Q: What surface does the binder cover on this PAS domain-containing protein from Parvibaculaceae?
Target: MSVIQETRPDLERPENRELLGHWEKIRGDAPVPLRAQFNPMDVPRHLPNLIVLEPKVPDNASVRIFGTELARRLGFDLTGIDLFSMYDGQRALEVVDMISHVVEQQAIAVAYSEWTTPSGHTFTTENLWMPLASQEGPVNRVLGSVWEVVEARADVDDLGGALALAQLLSRRAYYKF
Starting binder: HESREEIIEEIERLARQLESLESKIEKLEEKLKRLEENPDGKNSPRKIAFFRKELRMLKRIAKNAAKKAEEALEELE

Folding the sequences together gives this model.
Amino acid sequence: MSVIQETRPDLERPENRELLGHWEKIRGDAPVPLRAQFNPMDVPRHLPNLIVLEPKVPDNASVRIFGTELARRLGFDLTGIDLFSMYDGQRALEVVDMISHVVEQQAIAVAYSEWTTPSGHTFTTENLWMPLASQEGPVNRVLGSVWEVVEARADVDDLGGALALAQLLSRRAYYKF
Amino acid sequence: HESREEIIEEIERLARQLESLESKIEKLEEKLKRLEENPDGKNSPRKIAFFRKELRMLKRIAKNAAKKAEEALEELE
Repeated sequence: MSVIQETRPDLERPENRELLGHWEKIRGDAPVPLRAQFNPMDVPRHLPNLIVLEPKVPDNASVRIFGTELARRLGFDLTGIDLFSMYDGQRALEVVDMISHVVEQQAIAVAYSEWTTPSGHTFTTENLWMPLASQEGPVNRVLGSVWEVVEARADVDDLGGALALAQLLSRRAYYKF
Repeated sequence: HESREEIIEEIERLARQLESLESKIEKLEEKLKRLEENPDGKNSPRKIAFFRKELRMLKRIAKNAAKKAEEALEELE
């Protein structure tokens, strides 16, 4: 199984560093923040790239909030639908495993996705996943933040409204600090 | 414990999402048919492969949305 590191993750995107800082602030001395302590309107600049999951791992992870940039990339608003339905094969197994770690170990996950467009262009996102706990203790929400680590998207006009699809999940790492 | 009103709102949202998904699936099926019958020659195999993956994904999402809607209707019971 994956090793959980006791150090703070070294995030490449400033926006993910900011959101992790917010998560740390609201948890205070607790191992994870309560869901009730998190208000998406406190992080408005992050909203377009934000996702909030209601996990029932390993079976599904329903989307409670789906950022507008994520919807634009997918071509569809996934709110209310199971995130895992986006994937099949080995990729689905990897995503399920990652979200299950966040829920079951109360761990932060960081991973990088490589995306491919219809024209064959690729880009990479940094995906940050953070647990939020119920009042009773178990994790009942997962807060996600997905940002491109390359500033400019080549061939934006080639998208034509079409999706970029994730092909590879890499550099998965887990943290409890 | 969602209220009855919250469940109705979920069903209405899922219905709109399903209409949107069906429209997107139909348009993508038409696009694929055109590409397969009249390939551009320069980029068609890559685009066809991409759109087939997208189509499979949209169908999985539609199946999940339909399942969610059916579950919500059962809760109104």

A: Its two helices lie across a largely looped surface, including target residues 75–88, 117–120 and 164–165. All structures and binding outcomes here are computed, not measured. Each trial changes the baseline, the best binder so far.

Q: The first trial is K47I+I61N. In helix 2, K47 grazes target P118, while I61 rests against F76, L78 and I81. What happens?

A: The modelled interface deteriorates sharply, with no reliable placement of the binder. Polar asparagine probably suits that greasy patch poorly, though either change could be responsible.

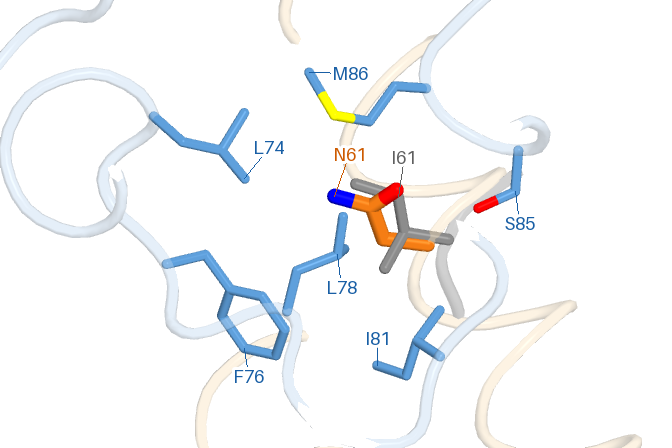
I61N overlaid on the baseline pose near F76, L78 and I81, with the old side chain gray, the new orange and target residues blue. In every panel, a dashed line is a polar contact in that particular model; the text counts only contacts that most of the models share.

Q: And K24E+R60P? K24 in helix 1 touches target F76 and hydrogen-bonds to G75's backbone. R60 in helix 2 bonds to the backbone of S85, M86 and Y87 and salt-bridges to D88.

A: The pair is expected to hurt badly, and the binder's position becomes uncertain. Proline cannot replace arginine's bonds and may distort the helix, but its effect isn't isolated.

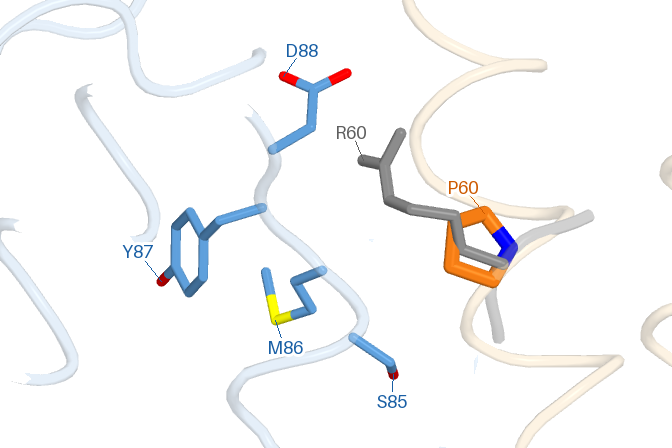
R60P overlaid on the baseline pose beside target S85, M86, Y87 and D88.

Q: What about L21M, where helix 1 meets target F76?

A: The modelled interface deteriorates greatly. Methionine still reaches F76, but binder F50 loses target L165 and binder N64 loses I81. Leucine's shape may help seat both helices.

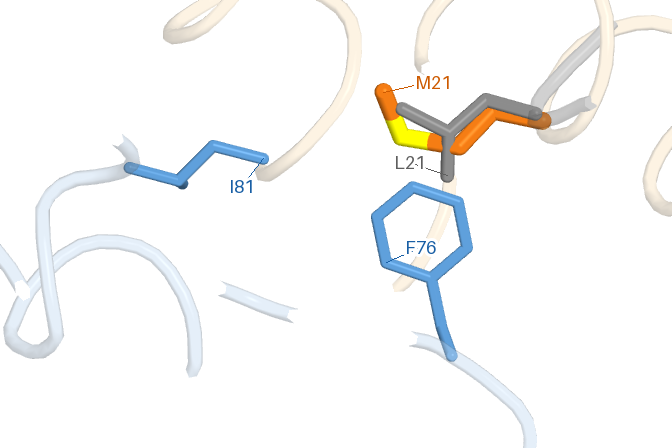
L21M near target F76 and I81.

Q: K24M replaces the lysine touching target F76 and bonding to G75. Does it help?

A: It is expected to, and it joins the baseline. The G75 bond goes, as does binder M57's contact with target L74, but M24 touches both F76 and L163. An uncharged side chain plausibly suits these hydrophobic neighbours better.

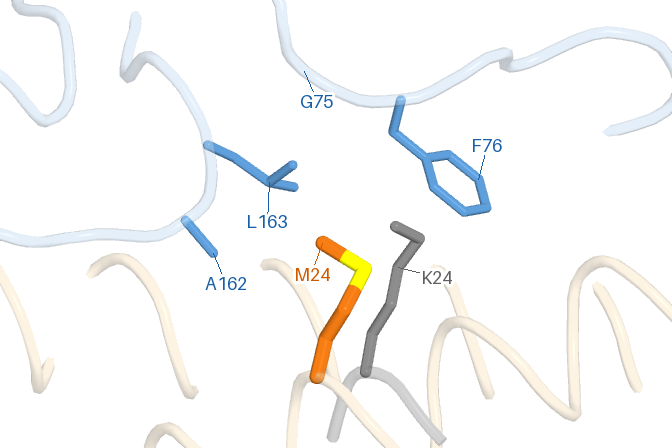
K24M with target G75, F76, A162 and L163.

Q: L14 in helix 1 only brushes target G80 and I81. How does L14M fare?

A: The modelled interface deteriorates. Methionine grazes just G80, but such faint contacts explain little.

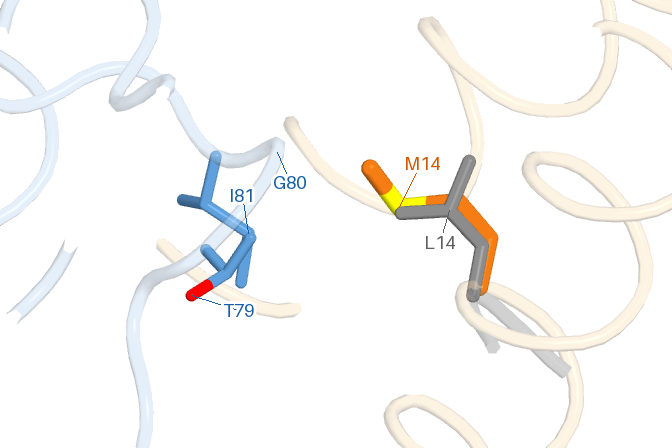
L14M beside target T79, G80 and I81.

Q: And Q17L? This helix 1 glutamine touches target F76 and hydrogen-bonds to the D77 and T79 backbone.

A: Expect it to hurt considerably. Leucine touches F76 and I81 but cannot make those bonds, which probably hold the loop in register. Binder I61 and A65 also lose I81.

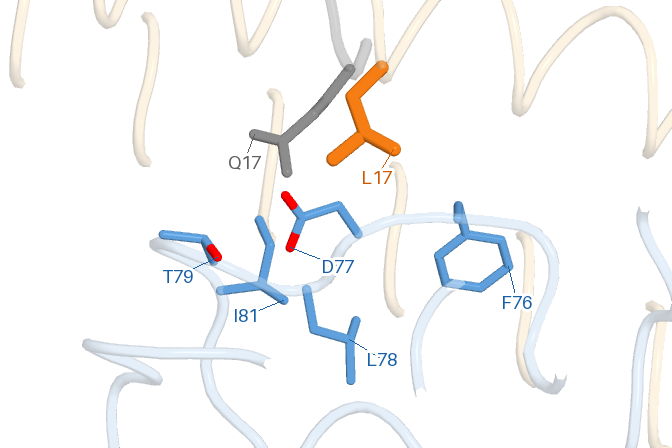
Q17L against the target loop spanning F76 to I81.

Q: What of M57Y+I61V in helix 2? M57 lies against target M86, L163 and L165, and I61 now against L78 and I81.

A: The modelled interface deteriorates steeply, and the binder sits differently. Y57 meets P118 and G160–A162, bonding to G160's backbone, while V61 meets P118 and L165. The altered shapes may no longer fit the original site.

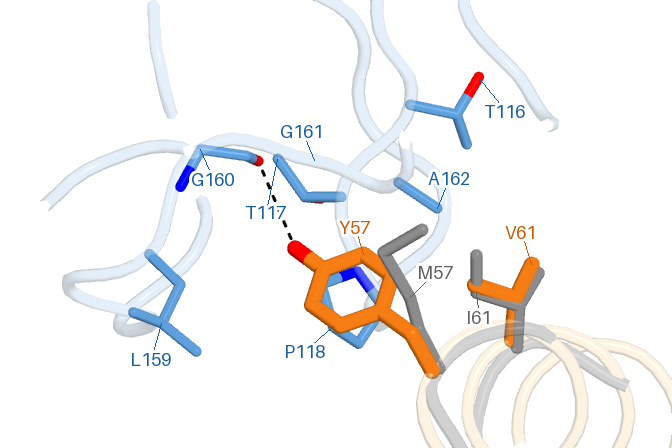
M57Y+I61V near target P118 and G160–A162, with the old binder overlaid on the new pose.

Q: What if I61S alone replaces that isoleucine beside target L78 and I81?

A: That is expected to hurt heavily. The binder adopts another pose, with serine merely skimming T117, P118 and L165. All the substitutions here suggest that isoleucine's hydrophobic bulk matters.

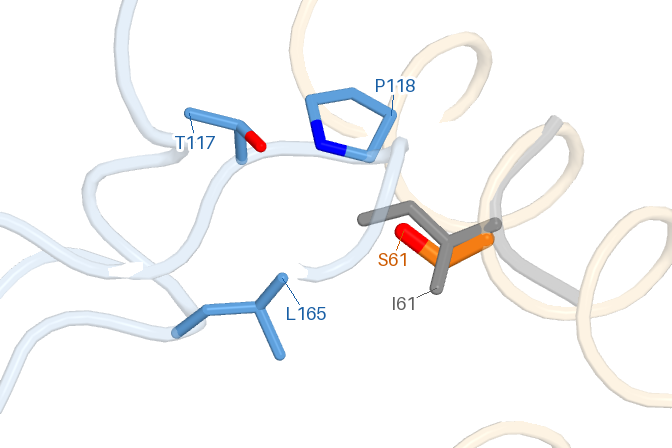
I61S near target T117, P118 and L165, with the old binder overlaid on the new pose.

Q: How about R13Y+K68R? R13 in helix 1 touches target T79, and K68 in helix 2 hydrogen-bonds to target S62.

A: There is a large deterioration in the modelled interface. Y13 keeps T79 and bonds to D77, but R68 only brushes G80, and binder Q17 loses its T79 bond. The lost bonds may outweigh the new one.

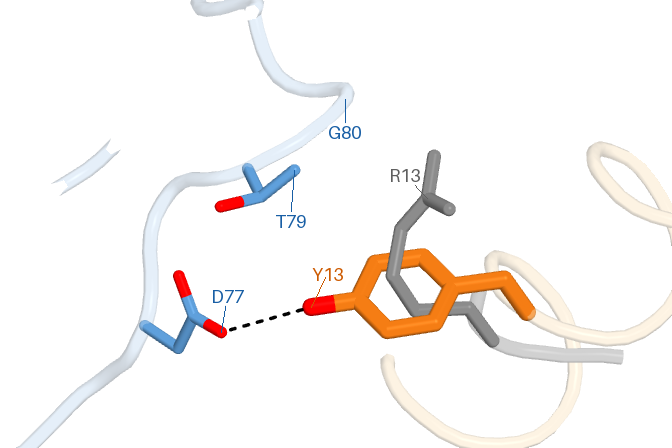
R13Y with target D77, T79 and G80.

Q: And L21F+E54P? L21 touches target F76, while E54 in helix 2 touches A162 and L163, bonding to L163's backbone.

A: Together they are expected to hurt severely. F21 reaches F76 and I81, binder Q17 loses F76, and P54 just grazes A164. Crowding, the missing bond or a bent helix could each contribute.

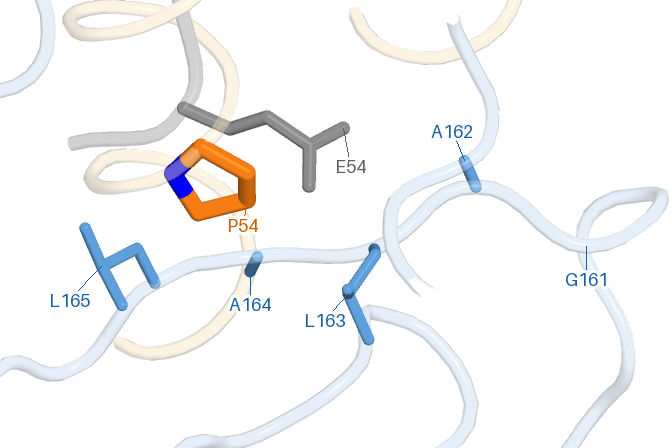
E54P beside target G161–L165.

Q: L14S+R60L replaces the leucine grazing target G80 and I81 and the arginine bonded to S85–D88. The result?

A: The modelled interface deteriorates markedly. Neither new residue holds a steady target contact, and the binder shifts. Losing arginine's polar network is a likely, unproven cause.

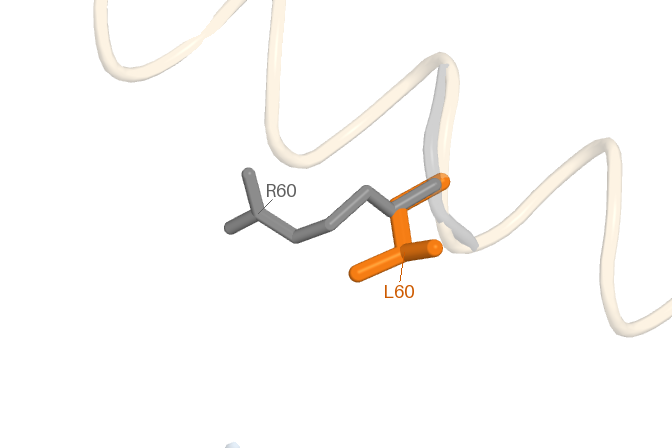
R60L with the old binder overlaid on the new pose, and no target residue near enough to draw.

Q: What about L21I+M57L, at the contacts with target F76 and with M86, L163 and L165, respectively?

A: They are expected to hurt a great deal. The binder slides, I21 trades F76 for I81, and L57 only skims S85, M86 and A164. Being hydrophobic is apparently not enough without the matching shape.

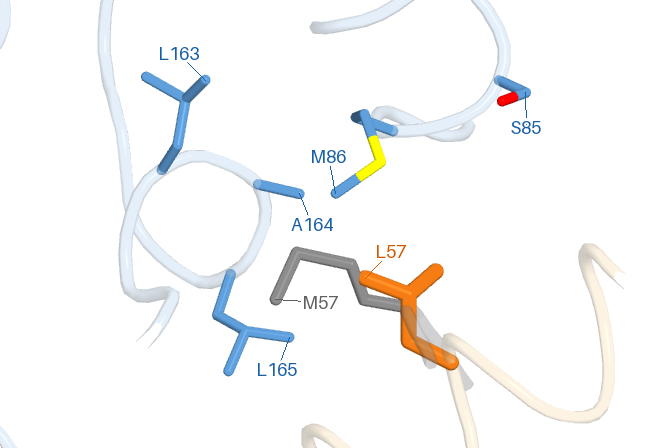
M57L among target S85, M86 and L163–L165.

Q: How does E54F fare, replacing the glutamate that touches target A162 and bonds to L163?

A: The modelled interface deteriorates drastically. The ring meets F76, M86 and L165, but the L163 bond disappears and binder Q17 loses F76 and D77. Its bulk may push the binder out of register.

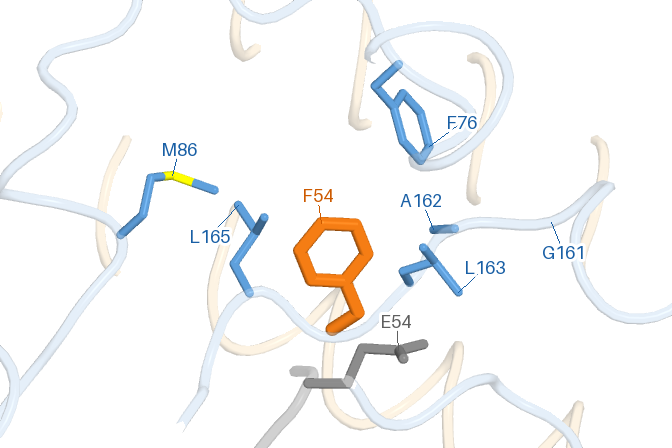
E54F with target F76, M86, L163 and L165.

Q: And E54N, at that same contact with target A162 and L163?

A: The modelled interface holds about level, so E54 stays. Asparagine keeps both contacts and the backbone bond, and adds L165. Hydrogen bonding seems to matter more here than charge.

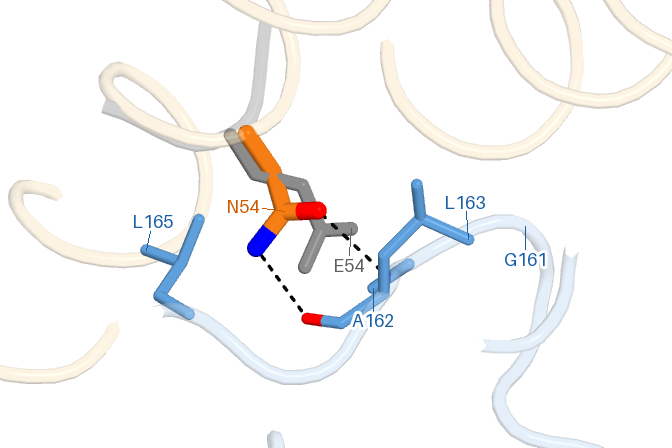
E54N beside target G161, A162, L163 and L165.

Q: What of E2D+L14A? E2, in a binder loop, has no stable target contact, while L14 brushes target G80 and I81.

A: The pair is expected to hurt substantially. Neither new residue engages the target, binder R13 loses T79, and Q17 loses its D77 bond. L14's bulk might support these neighbours, but E2D isn't ruled out.

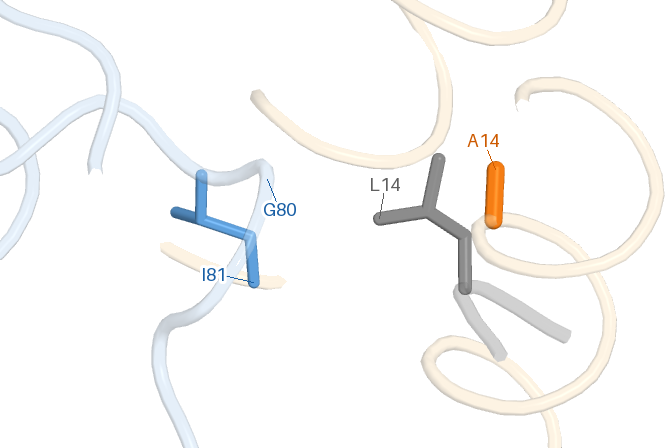
L14A near target G80 and I81.

Q: And S20Q+N64S? S20 in helix 1 grazes target F76. N64 in helix 2 touches I81, D82 and S85, bonding to D82's backbone.

A: The modelled interface improves, and both changes enter the baseline. Q20 rests against F76, S64 keeps the D82 bond, binder I61 gains S85, and binder N43 bonds to target D157. Glutamine's reach and serine's compactness may allow closer seating, though their contributions can't be separated.

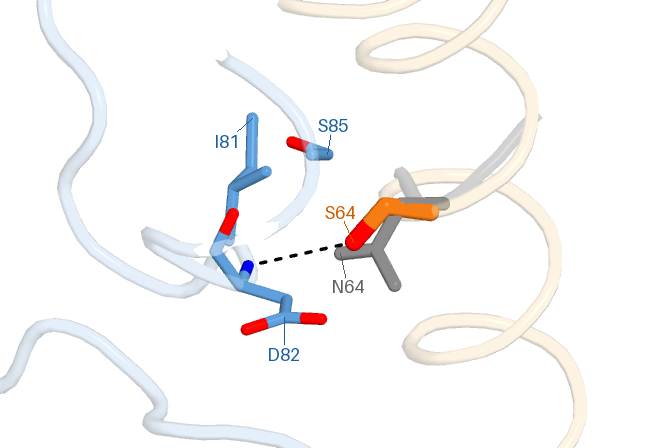
N64S with target I81, D82 and S85.

Q: How about L14Y+K31R in helix 1? L14 brushes target G80 and I81, and K31 bonds to G160's backbone.

A: The pair is expected to make little difference and isn't kept. R31 preserves the G160 bond, while Y14 touches G80 and bonds to its backbone. The contacts don't explain why that brings no gain.

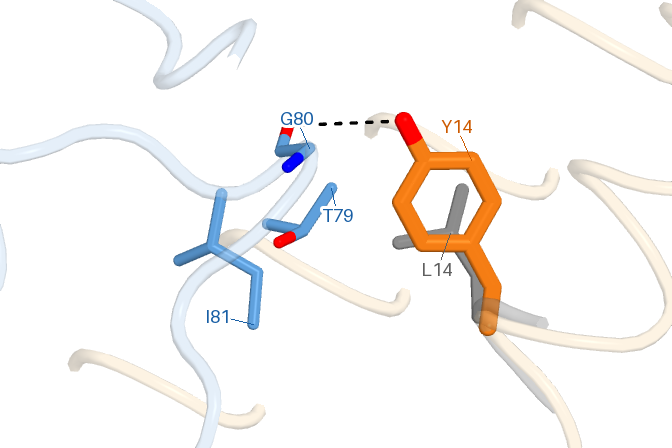
L14Y beside target T79, G80 and I81.

Q: Which design is best overall?

A: The one carrying S20Q+K24M+N64S, whose modelled interface is confidently placed and greatly improved over the start.
Final binder: HESREEIIEEIERLARQLEQLESMIEKLEEKLKRLEENPDGKNSPRKIAFFRKELRMLKRIAKSAAKKAEEALEELE

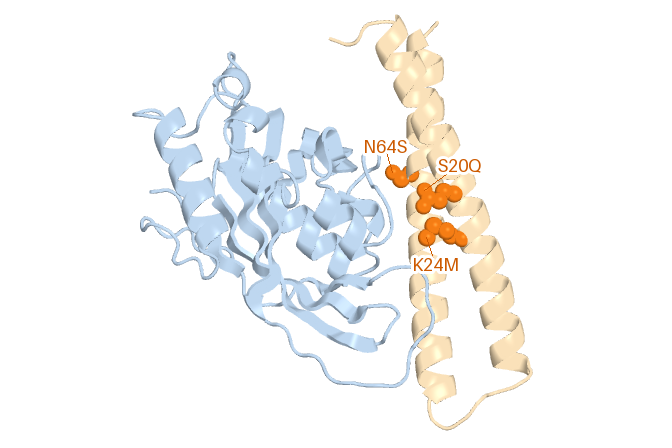
The final complex, with the target pale blue, the binder pale orange and side chains differing from the start as orange spheres.

Q: So what does this target want from a binder?

A: The predictions favor closely fitted hydrophobic side chains: binder L21 against target F76, M24 against L163, M57 against M86, L163 and L165, and I61 against F76, L78 and I81. Binder F50 and F51, never varied, cover the area around target P118 and L159.

They also favor polar side chains that bond to the target's backbone: Q17 to D77 and T79, glutamate or asparagine at 54 to L163, and R60 to S85–Y87, with a salt bridge to D88. Binder Q20 and S64 are favored as a pair.

They argue against removing those polar anchors, shrinking I61 or reshaping L21. With less certainty, since these came in pairs, they also disfavor helix prolines, small residues at 14 and replacements for M57.